A binder for this site on PaaJ, a bacterial phenylacetate-CoA oxygenase subunit, faced a problem of mixed chemistry. Prolines, leucines and aromatic rings offered nonpolar surface to cover, but they lay among acidic and basic side chains that are costly to bury without a partner. All structures and effects described here were computed, not measured.

The target sequence was: MVSVPASTSPTAGEVWRVIAGVCDPELPFLPLVDLGVVRDVDVAHDRVTVTLTPTYTGCPANEWIARLLREALTDAGVSTIEIRTQLNPPWTTDWITPHGRALLGQHGIVPPLLTRHHHHDANPVGCPTCGSGDVERVSEFGATPCKSLYKCRACREPFEAFKCI

The starting binder, a 79-residue minibinder, was: RYVAAIEIRLRGPDADEHTDRWIERNIRYILEFVKNVKLPKKDLPLLRFFMRYQLDNLLRVIDALGVDYRDVEFDVRYV

Each candidate was compared with the parent sequence, meaning the best design up to that point. Edited positions always belong to the binder.

The first candidate changed K to R at position 38, in a loop. The lysine had packed against target E71, hydrogen-bonded to it through the backbone and formed a salt bridge with target D75. The edit was computed to be neutral, and the parent sequence stayed. Arginine paired with both acids but lost the backbone bond, suggesting an even trade between two positive side chains.

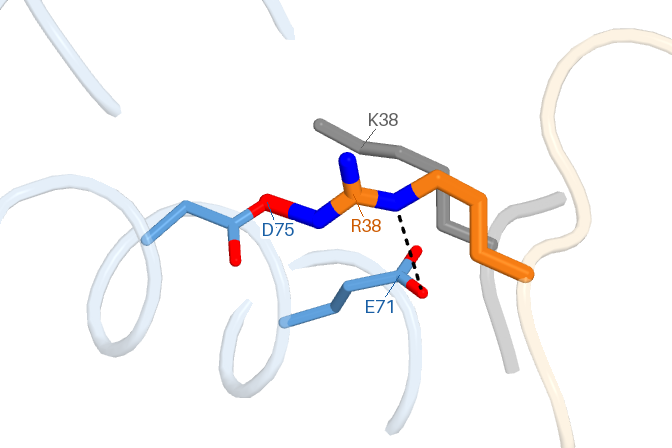
K to R at position 38 beside target E71 and D75, with the old side chain gray, the new one orange and target residues blue. Here and below, any dashes link polar atoms that lie close in one sampled model; the text follows the consensus of the predictions, so the two can differ.

The next edit was H to S at position 18, in the first helix, where histidine lay against target R156 and hydrogen-bonded to E157 and the C155 backbone. This was computed to be strongly unfavorable and was dropped. The binder could no longer be placed reliably, so there were no new contacts to interpret. This parent sequence may have depended on the histidine's reach to secure that edge of the site.

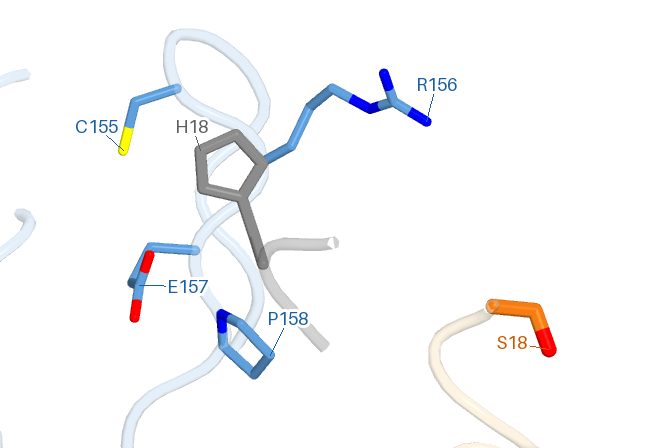
H to S at position 18, overlaid on the parent's pose, with target C155, R156, E157 and P158.

Further along that helix came R to E at position 21, whose arginine only grazed target E157. The reversal of charge was computed to be strongly unfavorable and was discarded. Glutamate found no lasting partner, and binder Q54 lost its packing on target E26. Repulsion from E157 was a plausible cause, since charges act beyond touching distance.

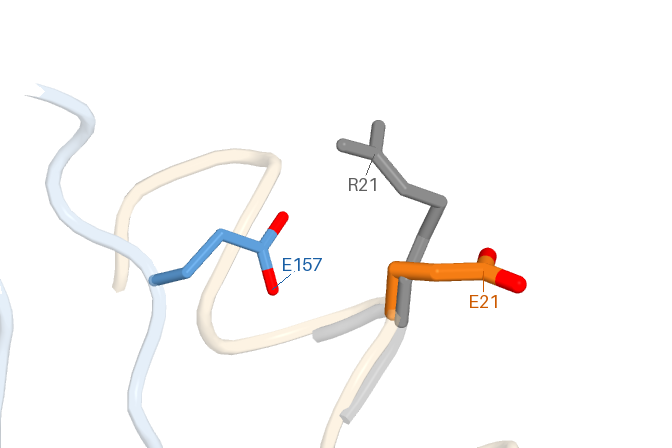
R to E at position 21, near target E157.

One candidate combined Y to L at position 29 in the first helix with D to G at position 43 and F to L at position 50 in the second. Y29 had rested on target P28, F29 and H107, D43 had paired with R67, and F50 had covered P25, P60, A61 and W64. Together the edits were computed to be strongly unfavorable, and none was kept. The leucines fell short of target H107 and P60, respectively, and glycine gave up the salt bridge. Fresh contacts by binder L46 and Q54 apparently could not compensate, although no single edit could be blamed.

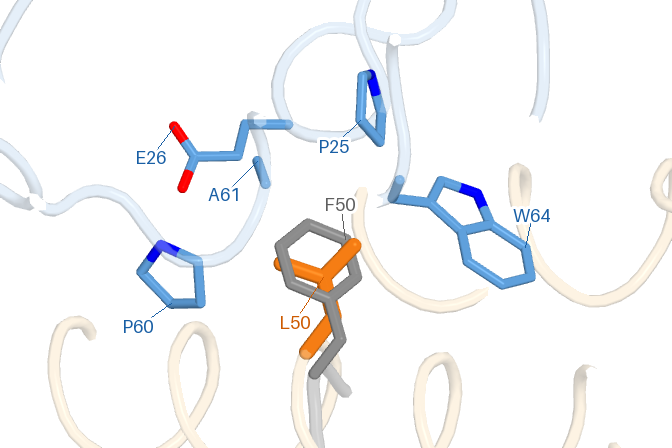
F to L at position 50, among target P25, E26, P60, A61 and W64.

The edit P to S at position 40 concerned a loop residue with no regular target contact. It was computed to be favorable, and this candidate became the parent sequence. Serine made no stable contact either. However, binder V37 now packed on target L68, which binder F33 had left, and the backbone of binder K38 bonded to target R67. Removing proline's rigid ring may have let the loop settle differently.

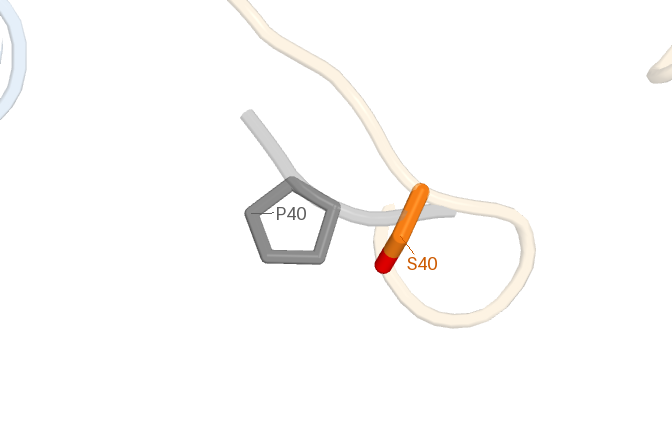
P to S at position 40, with no target residue near enough to be drawn.

In this background, K to R at position 38 was tried again. Lysine had backbone bonds to target R67 and E71, packing on E71 and a salt bridge with D75. The computed effect was negligible, so lysine remained. Arginine kept the links to R67 and D75 while leaving E71, suggesting that either base could serve.

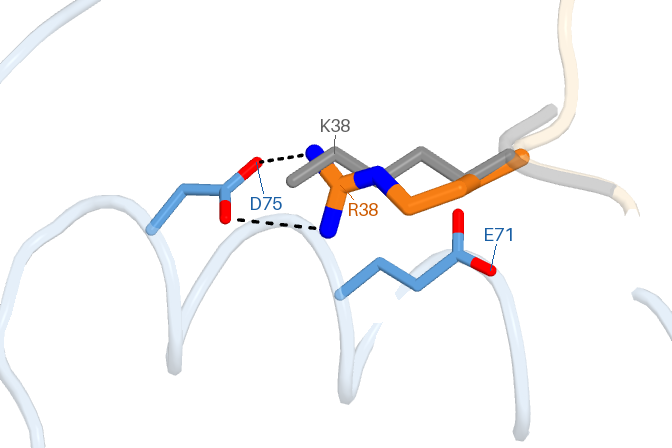
K to R at position 38, facing target E71 and D75.

Next came L to A at position 47, in the second helix, where leucine by then only brushed target W64. The edit was computed to be neutral and was not adopted. Alanine also brushed W64, while binder K38 lost its backbone bond to target E71. The larger side chain had probably contributed little.

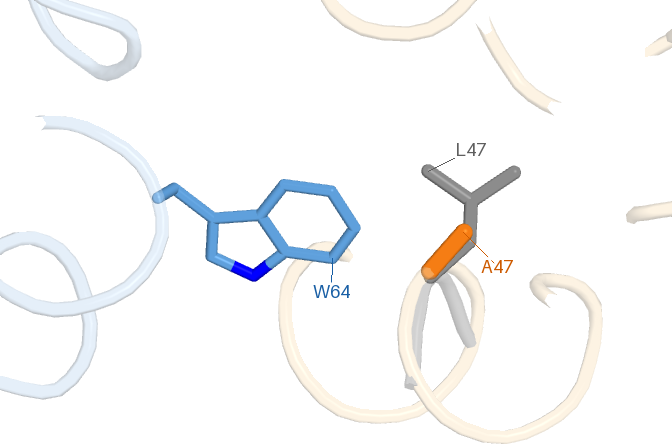
L to A at position 47, beside target W64.

Another candidate carried Y to R at position 29, L to P at position 47 and V to A at position 61. Y29 had packed on target P28 and F29, L47 had skimmed W64, and V61, in the second helix, had sat against G142, A143 and L149. This set was computed to be strongly unfavorable and was rejected. Arginine exchanged ring packing for a hydrogen bond to the target H107 backbone, alanine scarcely reached valine's partners, and proline packed on target W64. Lost nonpolar cover and a helix strained by proline were both plausible causes, but they could not be separated.

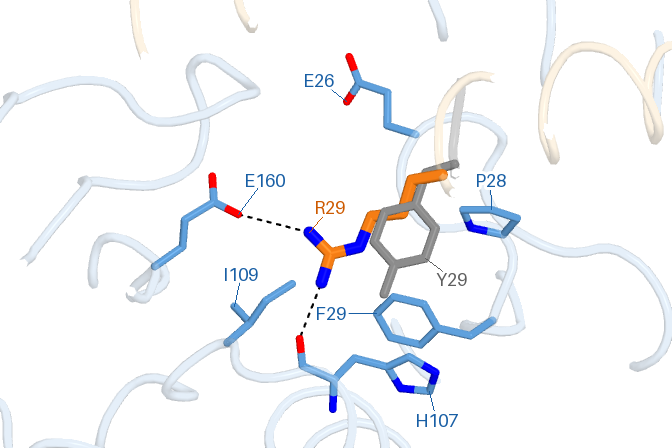
Y to R at position 29, with target E26, P28, F29, H107, I109 and E160.

The following candidate joined I to A at position 23 in the first helix, Y to W at position 29 and D to E at position 43. I23 had no persistent target contact, Y29 lay on target P28 and F29, and D43 paired with R67. The combination was computed to be favorable, and all three edits entered the parent sequence. Tryptophan spread across target L27, P28, F29, H107 and I109, glutamate preserved the salt bridge, and alanine stayed clear of the target. Binder F33 regained target L68, although binder D16 and T19 lost their links to target K151. The broad indole ring offered an attractive explanation, but it was never tested alone.

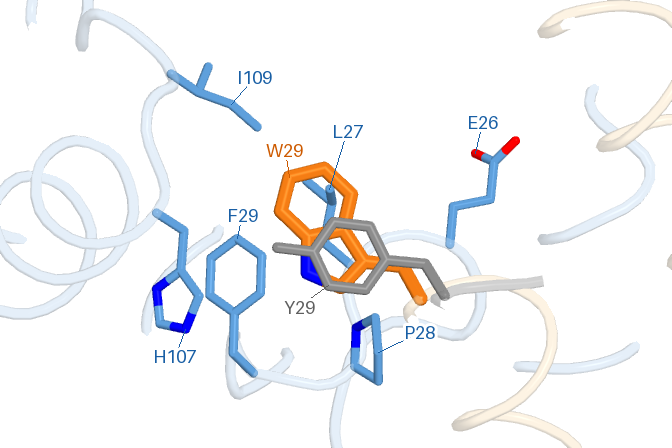
Y to W at position 29, with target E26, L27, P28, F29, H107 and I109.

H to S at position 18 was then revisited. Histidine bonded to the target C155 backbone and packed on R156 and E157. This time the edit was computed to be neutral, and the parent sequence was unchanged. Serine bonded to the R156 backbone and touched E157. The need for histidine thus seemed to depend on background, perhaps because the intervening edits had steadied the interface elsewhere.

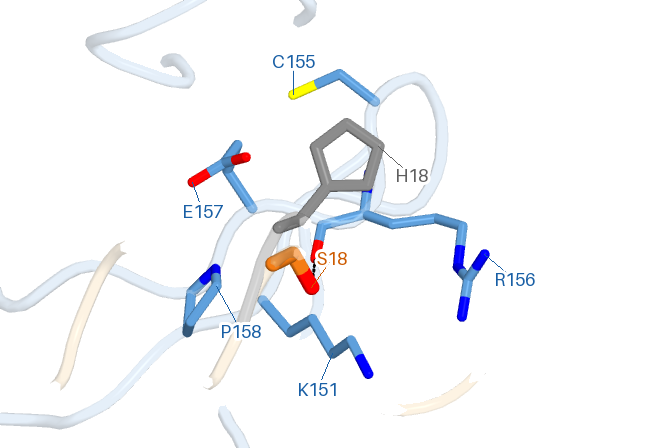
H to S at position 18, with target K151, C155, R156, E157 and P158.

A further candidate made the edits K to R at position 38, F to Y at position 50 and Y to P at position 69. K38 had touched target E71, F50 had covered P25, E26, P60, A61 and W64, and Y69 lay in a strand without steady target contact. The group was computed to be unfavorable and was set aside. Arginine paired with target E71 and D75, tyrosine bonded to E26 but left P25, and proline remained out of contact. Binder D16, H18 and Q54 also lost interactions. Because the arginine edit had been neutral in earlier backgrounds, suspicion fell on the added hydroxyl or on proline disrupting the strand.

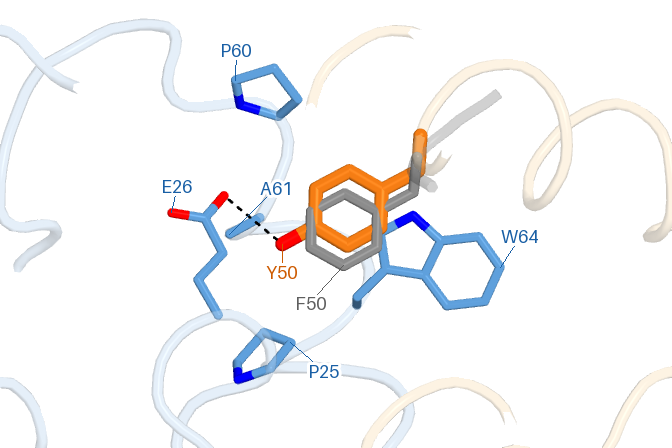
F to Y at position 50, among target P25, E26, P60, A61 and W64.

W to F at position 22 was tested with K to R at position 38 and L to R at position 46. W22, in the first helix, had packed on target P158, K38 on E71, and L46, in the second helix, on E63, W64 and R67. The net effect was computed to be neutral, and the edits were not retained. Phenylalanine still covered P158, so a smaller ring seemed adequate. Binder R38 paired with target D75, while binder R46 packed on W64 but approached the like charge of R67. Binder D16 lost its salt bridge with target R156.

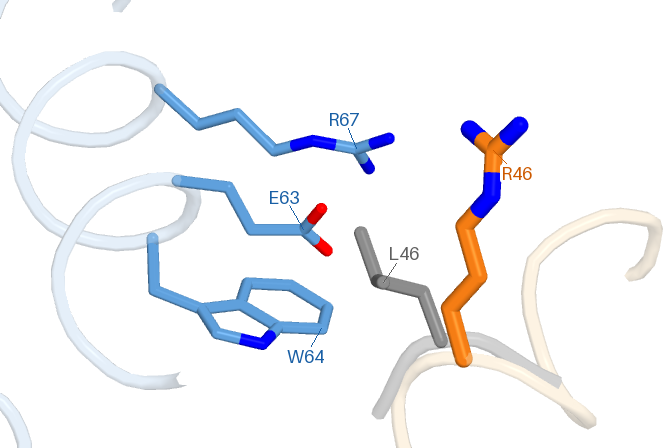
L to R at position 46, with target E63, W64 and R67.

Then came F to I at position 33 in the first helix, with N to I at position 57 and L to H at position 65 in the second. F33 had covered target P25, W64 and L68, N57 had bonded to the A143 backbone, and L65 had packed on V138, L149 and P158. These edits were computed to be strongly unfavorable and were abandoned. No dependable binding arrangement emerged. Losing a ring, removing a hydrogen-bonding amide and placing a polar group on a nonpolar patch could each have contributed.

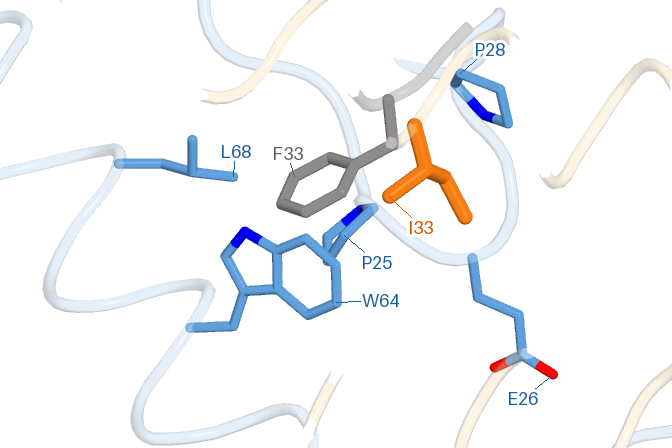
F to I at position 33, with target P25, E26, P28, W64 and L68.

L to R at position 46 was also examined alone, replacing the leucine that lay against target E63, W64 and R67. It was computed to make no appreciable difference, so leucine stayed. Arginine formed a salt bridge with E63 but sat near the positive R67. Repulsion and lost packing probably offset the attraction.

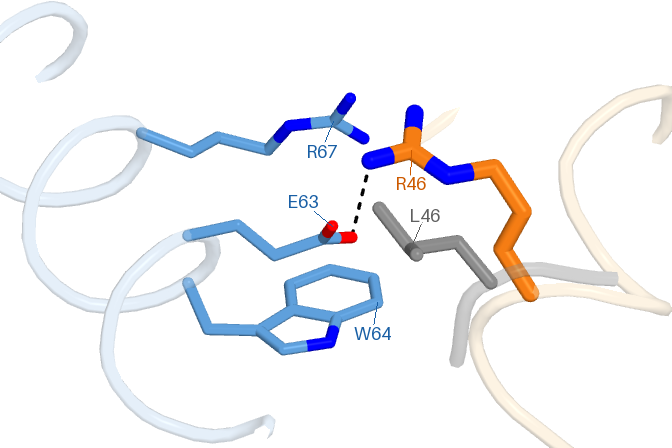
L to R at position 46 as a single edit, with target E63, W64 and R67.

Within the second helix, a candidate combined E to F at position 43, Y to H at position 53 and Q to L at position 54. E43 had paired with target R67, Y53 had bonded to Y56 and packed on P60, and Q54 had touched E26. The result was computed to be strongly unfavorable, leaving the parent sequence in place. The binder's position became uncertain. Presenting nonpolar groups to charged partners, or shortening the tyrosine's reach, might have been responsible.

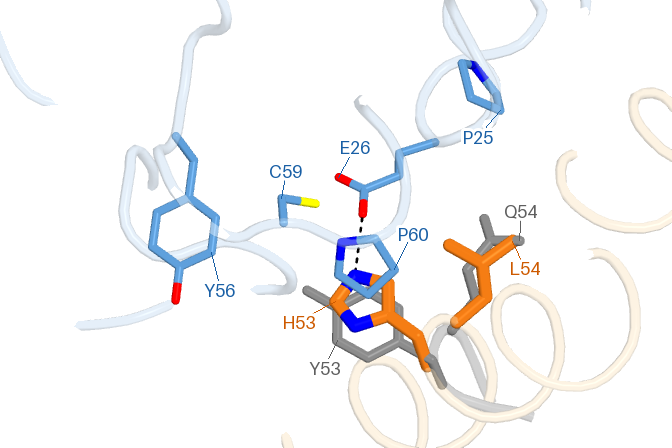
Y to H at position 53 and Q to L at position 54, with target P25, E26, Y56, C59 and P60.

The best design overall carried I to A at position 23, Y to W at position 29, P to S at position 40 and D to E at position 43. It was computed to be favorable relative to the start, with a confidently predicted interface.

Its sequence was: RYVAAIEIRLRGPDADEHTDRWAERNIRWILEFVKNVKLSKKELPLLRFFMRYQLDNLLRVIDALGVDYRDVEFDVRYV

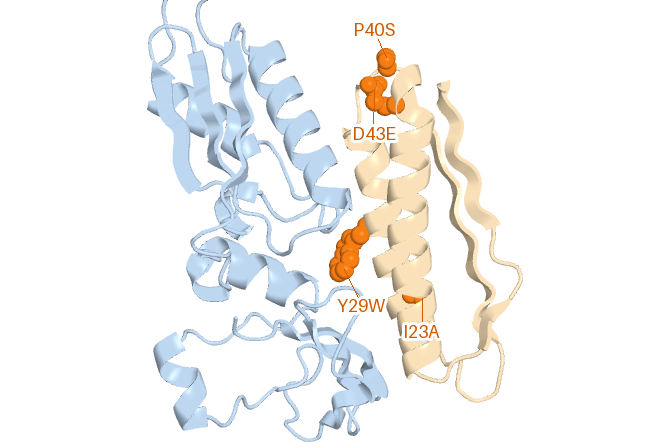
The final complex, with the target pale blue, the binder pale orange and side chains that differ from the start as orange spheres.

The predictions favored broad nonpolar cover, with binder W29 over the target's P28 and F29 loop, F33 and F50 around target P25 and W64, and V61 and L65 against target L149. They favored polar partners alongside it: an acid at binder position 43 for target R67, Y53 for target Y56, and N57 for the target A143 backbone. Support for these choices came from modelled contacts and grouped edits. Serine was preferred to proline at binder position 40, histidine was the safer choice at 18, and positions 38, 46 and 47 tolerated the single substitutions tried. The predictions argued against an acid at binder position 21 near target E157 and, less conclusively, against shrinking the main packing residues, removing polar partners or putting proline into a helix or strand.